# Mutating an antibody Fv against a YcfA-like protein

The binder covered two adjoining surfaces of a YcfA-like protein from Cyanobacteriota: a helical face bearing basic and aromatic side chains, and strands mixing arginines with polar and aliphatic residues.

Target: MTKLTKLVKRFLSEPSELRFSEVYSLLNAFGYQEIRSSGSHHIFRNAQGQNLVVPKTGGKMVKRTYIKQIVYFLELEKWYAEHQDET

Starting Fv: VH: QVQLQQSGPRLVRPSQTLSLTCAISGDSVSSKFVDWSWIRQSPSRGLEWLGRTTLIDGWDNYYAVSVKSRITVNPDTSRNQFTLQLNSVTPEDTALYYCARARPTRINGSYSEYWGQGTLVTVSS VL: QSALTQPASVSGSPGQSITISCTGTSSNIGFYDFVSWYQQHPDKAPKVLLYDVSLRPSGVSSRFSGSKSGNTASLTISGLQAEDQADYHCSSLEDDTITVFGGGTKLTVL

The predicted pose of the binder on its target:
Amino acid sequence: MTKLTKLVKRFLSEPSELRFSEVYSLLNAFGYQEIRSSGSHHIFRNAQGQNLVVPKTGGKMVKRTYIKQIVYFLELEKWYAEHQDET
Amino acid sequence: QVQLQQSGPRLVRPSQTLSLTCAISGDSVSSKFVDWSWIRQSPSRGLEWLGRTTLIDGWDNYYAVSVKSRITVNPDTSRNQFTLQLNSVTPEDTALYYCARARPTRINGSYSEYWGQGTLVTVSS
Amino acid sequence: QSALTQPASVSGSPGQSITISCTGTSSNIGFYDFVSWYQQHPDKAPKVLLYDVSLRPSGVSSRFSGSKSGNTASLTISGLQAEDQADYHCSSLEDDTITVFGGGTKLTVL
């Protein structure tokens, strides 16, 4: 299982929280770059100009409500199903 | 096709509670990540977003600062509708009230795709 | 006193391009890229034209385009037509959970 596939699997488990660095890595792998931040709010944008807001809690963590939305909007269930054959 | 049908009183006396209902067809109020919103319009203030309820990891409610102390937006899953309650109304609450379904575009991004027919509510003694 | 400032009115002749501005602050338009534009004909509910600054929902004419710079978003209508005569409203995300609207702009087509 690739590093990215393992990370996606963690998102699909919808934990109570993940480290912001993990969310950052996943978003970058799906074509989203951080373009702005202010306090706890981080704005990511893809090549099509689509934006995501990711708030941090406690300066380090991203809560389940945002993890669930990332899973939905990036279609991670579909992506994982298509990449299950990778070791 | 999604349709939003509003109901409720058109005349409310000052200090009373304004209650409006938005019945949903062609979708479920329990659709995840969809904002079920109330927006009002008056000649002096234009469009004014009042608040919403959204199902994410449970029901999240968010309200405009100007009405936060007086407003409640509730989903009603058994009747497939959502409601507005605005307490302690004054003549300044006289407006055309809309319910809306906002399509999620991204995290915290949405736009109001479907609107109810509007309910003109007059607050006067 | 709308959270976002729009001109009260604009006008143009058929075939021209016009631009409607929507000015906010660094806590809404200046920070977030979640600006929407709505068209409203008399006695009708608003209809979305653009979302996320410049994206068009399916079925909206490519004559409508959007952009932003700093705290100001702009709606441009090219090839102005008589049916474009309407009120136009901008909205933006503020404080990651709240939506704010502009005061509206009446477009008159000569």

All structures and effects on binding described here were computed, not measured at the bench. HC and LC mark the binder's heavy and light chains, each numbered sequentially; unlabelled residues belong to the target.

## Mutant 1: HC P to L at position 104

HC P104, in CDR-H3, rested against F73. Relative to the starting design, leucine was predicted to favor complex formation, and it was kept. It only grazed Q69 and F73, so contacts did not explain the gain.

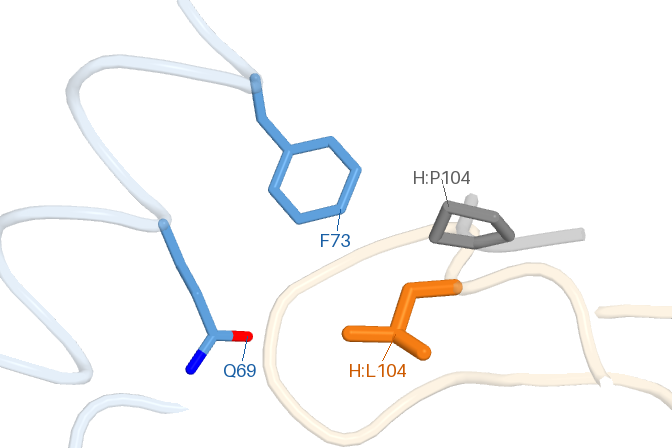
HC P to L at position 104, with the old side chain gray, the new one orange, and target Q69 and F73 blue. Dashes in these pictures mark polar contacts in a single prediction; a bond that most other predictions lack is treated as absent in the text.

## Mutant 2: HC R to H at position 106; LC F to D at 31, D to T at 96

HC R106 contacted Q50 through L52; LC F31 covered R36 through S38, H41 and I43; LC D96 hydrogen-bonded to H41. With these mutations, the modelled binder matched the best design so far, which stayed. Histidine lost Q50, aspartate traded most packing for a hydrogen bond to S38, and threonine retained H41. Gains may have offset losses.

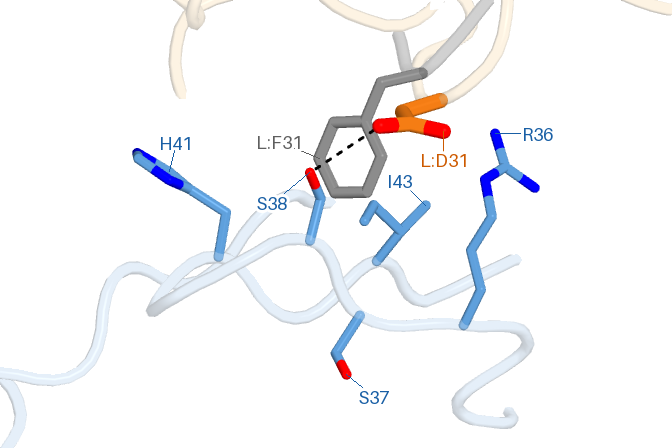
LC F to D at position 31, with target R36, S38, H41 and I43.

## Mutant 3: HC K to E at position 32

HC K32, in CDR-H1, sat near the like-charged K68. Glutamate yielded an equivalent predicted binder and was set aside. It formed a salt bridge with K68 while HC D57 lost its own, suggesting an even exchange.

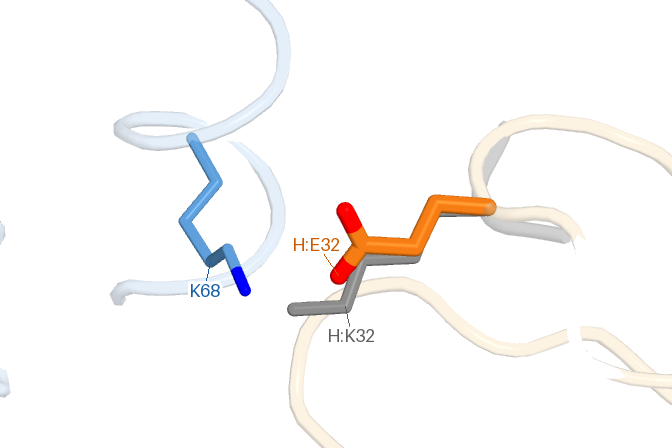
HC K to E at position 32, with target K68.

## Mutant 4: HC S to G at position 110

HC S110, in CDR-H3, had no stable target contact. With glycine introduced, computed affinity was conserved, and the mutant was not retained. Glycine made no contact either, though HC L104 settled against F73 and HC N108 gained a backbone hydrogen bond with Q69.

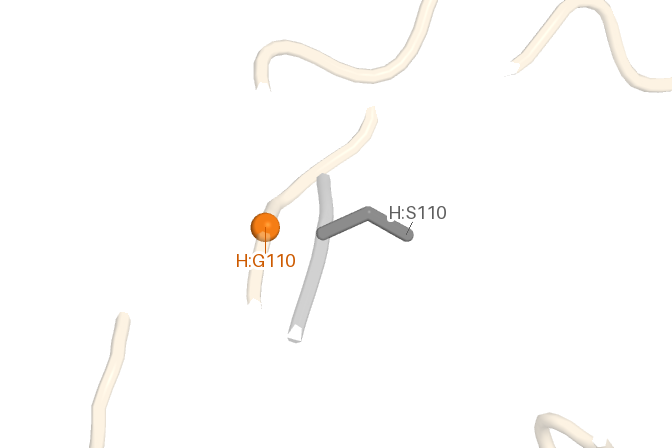
HC S to G at position 110, with no target residue nearby.

## Mutant 5: HC F to V at position 33, R to K at 106; LC D to I at 96

HC F33 lay against K68, Q69 and Y72, while HC R106 hydrogen-bonded to Q50 and LC D96 to H41. Of the two designs, the better predicted binder was by far the best design so far. The mutant could not be placed reliably; lost aromatic packing or hydrogen bonds might have contributed.

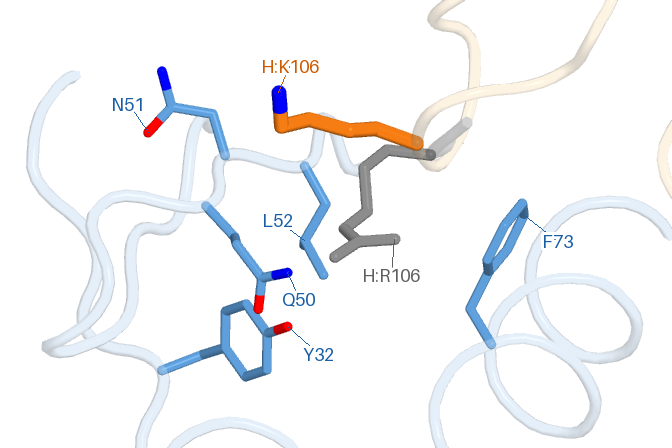
HC R to K at position 106, with target Q50, N51 and L52.

## Mutant 6: HC I to R at position 107

HC I107 nestled among L52, Y66, Q69, I70 and F73. Arginine was predicted to strongly disfavor complex formation and was dropped. No dependable pose emerged. This largely hydrophobic patch probably could not accommodate a long, charged side chain.

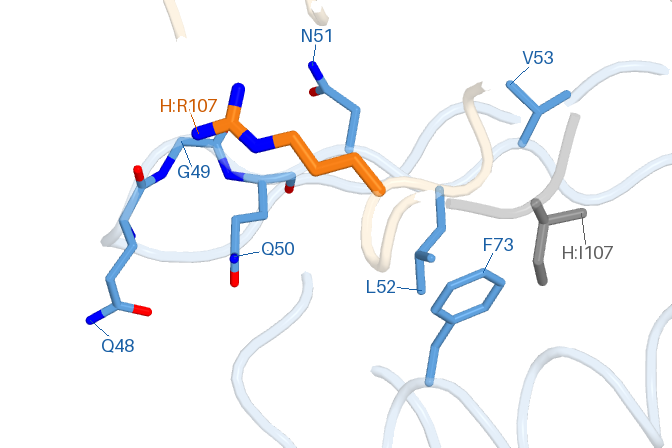
HC I to R at position 107, overlaid on the earlier pose, with target L52, V53 and F73.

## Mutant 7: HC F to T at position 33, I to P at 56, R to Y at 106

HC F33 touched K68, Q69 and Y72; HC I56 touched T65, K68 and Q69; HC R106 met Q50 through L52. With these mutations, the modelled binder greatly underperformed the best design so far and was discarded. Its placement was uncertain. Threonine may have weakened helix packing, or proline disturbed the backbone hydrogen bond with K68.

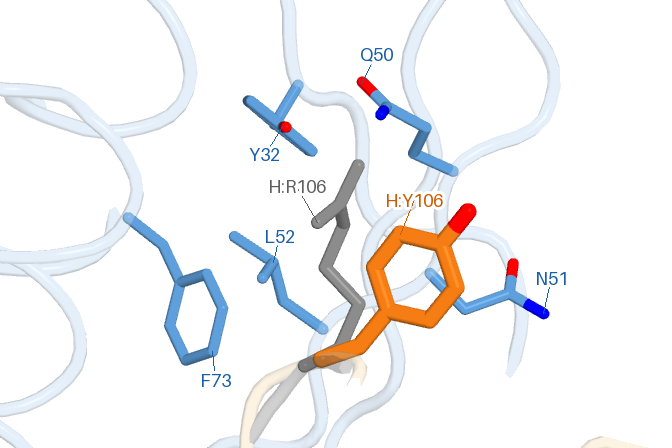
HC R to Y at position 106, with target Q50, N51 and L52.

## Mutant 8: HC D to S at position 57, N to R at 108; LC D to E at 33

HC D57 formed salt bridges with R64 and K68, as LC D33 did with R36 and R45; HC N108 skimmed V53, P55, Y66 and Q69. The mutations yielded a much looser predicted binder and were rejected. No trustworthy complex emerged, but removing an acid and adding arginine plausibly suited this basic surface poorly.

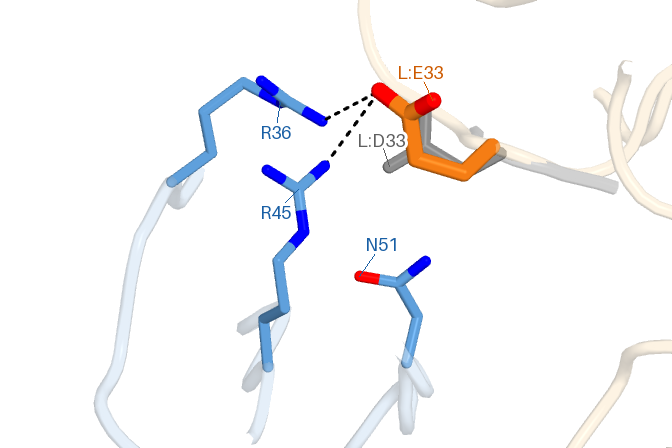
LC D to E at position 33, with target R36, R45 and N51.

## Mutant 9: HC T to I at position 54, T to P at 105, S to G at 110

HC T105 brushed F73; HC T54 and HC S110 lacked lasting contacts. Introduced together, the mutations improved computed affinity and were carried forward. None of the new residues steadily touched the target, but HC L104 gained Y72 and HC R106 paired backbones with V53, while HC D57 lost packing. Loop reshaping was a possible cause.

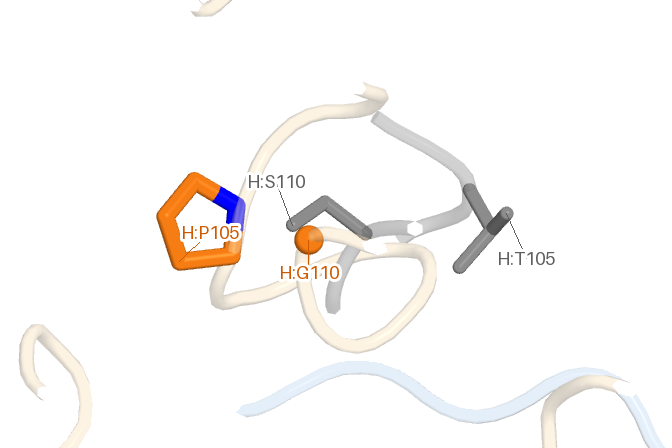
HC T to P at position 105 and S to G at 110, with the old binder overlaid on the new pose and no target residue nearby.

## Mutant 10: LC D to W at position 33

LC D33, in CDR-L1, paired with R36 and R45. Neither this mutant nor the best design so far was the better predicted binder, so aspartate stayed. Tryptophan lost both salt bridges but leaned on I35 and N51, perhaps in compensation.

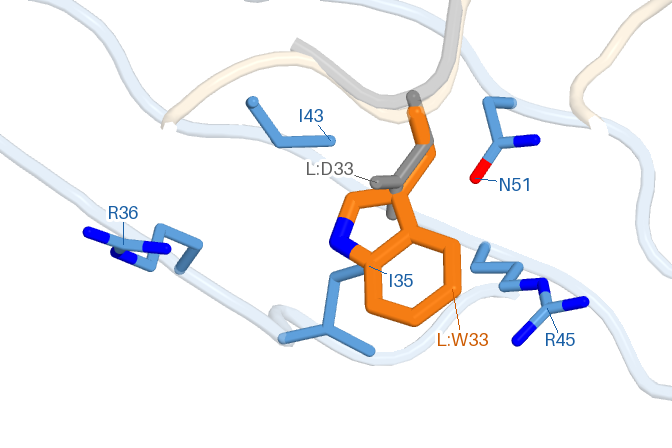
LC D to W at position 33, with target I35, R36, R45 and N51.

## Mutant 11: HC N to S at position 108

HC N108 now just reached N51. Serine seemed to leave modelled complex formation unaffected and was not adopted. It contacted F73, and the backbone pairing with V53 passed from HC R106 to HC I107, apparently an equivalent arrangement.

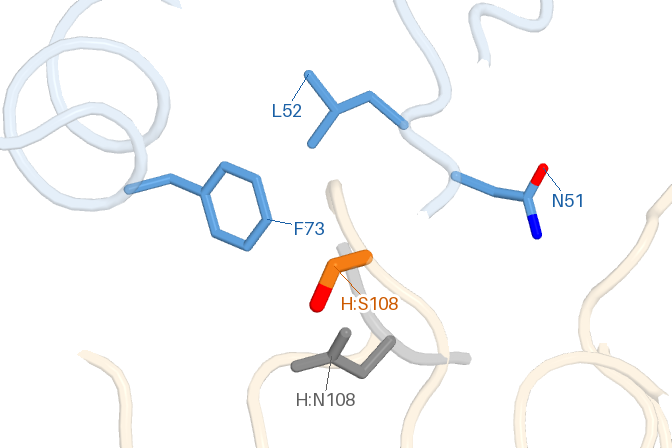
HC N to S at position 108, with target N51, L52 and F73.

## Mutant 12: LC D to K at position 33

LC D33 bridged R36 and R45 and shared a backbone hydrogen bond with N51. With lysine in place, predicted binding fell far below the best design so far, which stood. No reliable pose was found. Since tryptophan had been tolerated, repulsion from the arginines was a likelier cause than lost salt bridges.

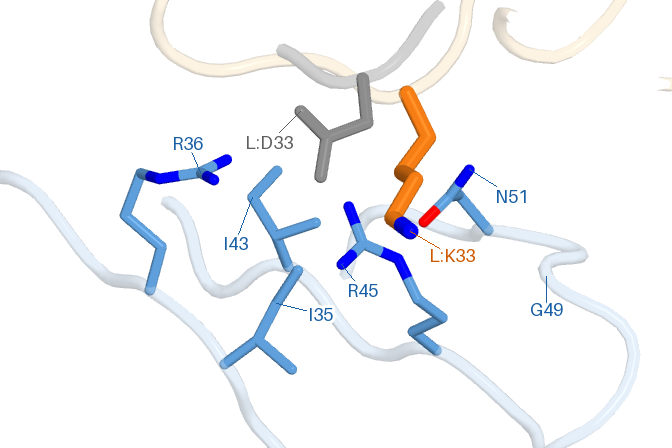
LC D to K at position 33, overlaid on the earlier pose, with target R36, R45 and N51.

## Mutant 13: HC F to I at position 33; LC F to P at 31, Y to F at 32

HC F33 contacted K68, Q69 and Y72; LC F31 spanned R36 through S38, H41 and I43; LC Y32 touched I43 and V53. The mutations yielded a far looser predicted binder and were abandoned. Isoleucine lost K68, proline kept only a backbone hydrogen bond with R36, and phenylalanine exchanged I43 for H41. Reduced aromatic packing probably mattered.

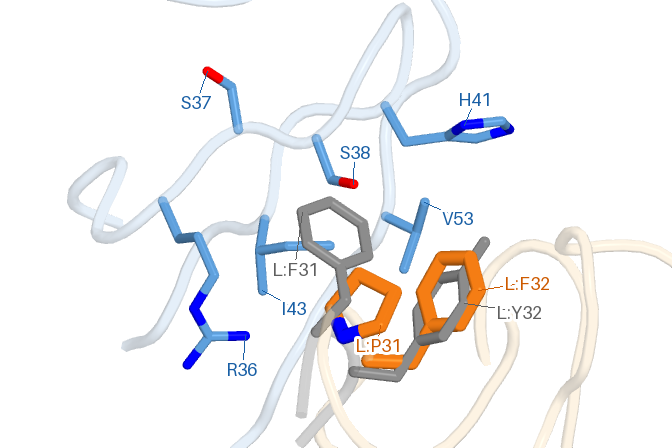
LC F to P at position 31 and Y to F at 32, with target R36, H41, I43 and V53.

## Mutant 14: LC F to H at position 31, D to Q at 33, D to G at 52

LC F31 lay across the strands, LC D33 paired with R36 and R45, and LC D52 hydrogen-bonded to the N51 backbone. Expected affinity was severely compromised, and the mutations were dropped. The pose was unresolved, though removing two acids beside basic strands may have hurt.

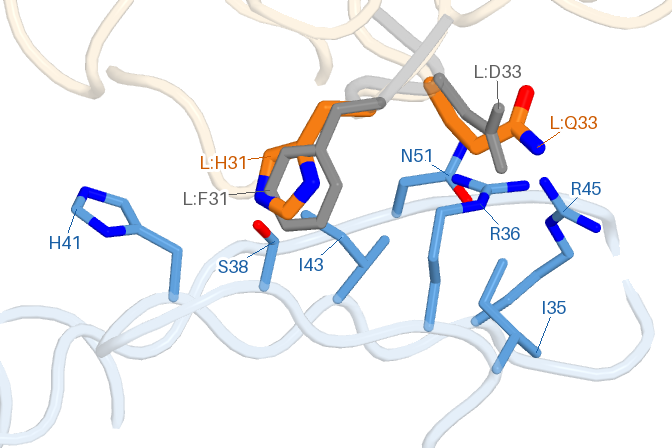
LC F to H at position 31 and D to Q at 33, overlaid on the earlier pose, with target R36, H41 and R45.

## Mutant 15: HC K to E at position 32; LC D to E at 33

HC K32 still faced K68, and LC D33 bridged R36 and R45. Against the best design so far, the better predicted binder was the mutant, which replaced it. HC E32 paired with K68, while LC E33 kept both salt bridges and added packing on I35 and N51. Longer reach may have helped, as HC E32 alone had been neutral, albeit in an earlier background.

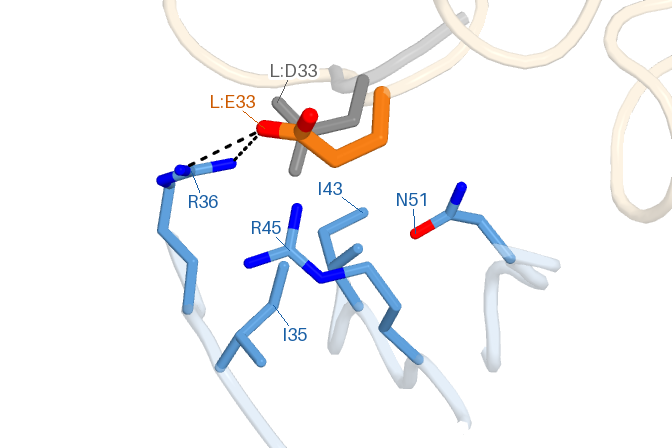
LC D to E at position 33, with target I35, R36, R45 and N51.

## Mutant 16: LC G to D at position 30, F to R at 34, D to W at 95

LC G30 grazed R36, LC F34 covered N51 through V53, and LC D95 lacked stable contacts. The mutations were predicted to favor complex formation and were kept. LC R34 hydrogen-bonded to the N51 backbone, LC D30 only brushed R36, and LC W95 stayed off the target. HC R106 shifted from V53 to Y72. This rearrangement may have helped, but no mutation was isolated.

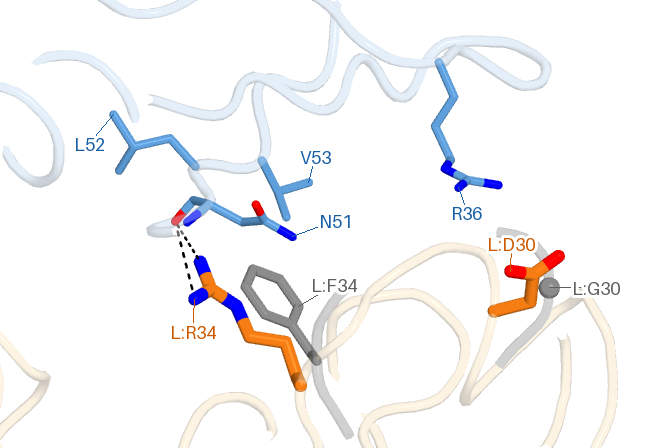
LC F to R at position 34 and G to D at 30, with target R36, N51, L52 and V53.

## The resulting design

Mutant 16, which inherited the mutations of mutants 1, 9 and 15, was the overall best, with predicted binding far better than at the start.

Final Fv: VH: QVQLQQSGPRLVRPSQTLSLTCAISGDSVSSEFVDWSWIRQSPSRGLEWLGRTILIDGWDNYYAVSVKSRITVNPDTSRNQFTLQLNSVTPEDTALYYCARARLPRINGGYSEYWGQGTLVTVSS VL: QSALTQPASVSGSPGQSITISCTGTSSNIDFYERVSWYQQHPDKAPKVLLYDVSLRPSGVSSRFSGSKSGNTASLTISGLQAEDQADYHCSSLEWDTITVFGGGTKLTVL

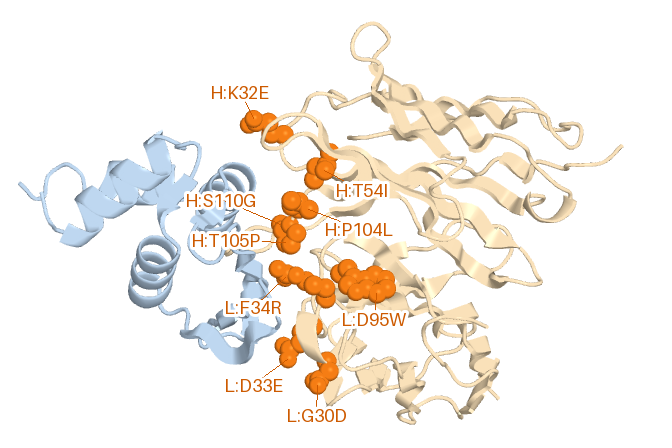
The final complex, with the target pale blue, the binder pale orange and mutated side chains as orange spheres.

## What this target wants

The predictions favored acids facing the target's basic residues: HC E32 at K68, HC D57 at R64, and LC E33 at R36 and R45. Hydrophobic packing came from HC F33 and HC I56 on the helical face, and LC F31 and LC Y32 on the strands, although one neutral mutant carried aspartate at LC 31. LC R34 hydrogen-bonded to N51. CDR-H3 ended up along Y72 through E75, with HC R106 forming a salt bridge to E75 and HC I107 against F73 and L74.

The clearest things to avoid were arginine at HC 107 and lysine at LC 33. Every mutant replacing HC F33 also fared much worse, always alongside other mutations, so the predictions tentatively favored keeping that aromatic ring.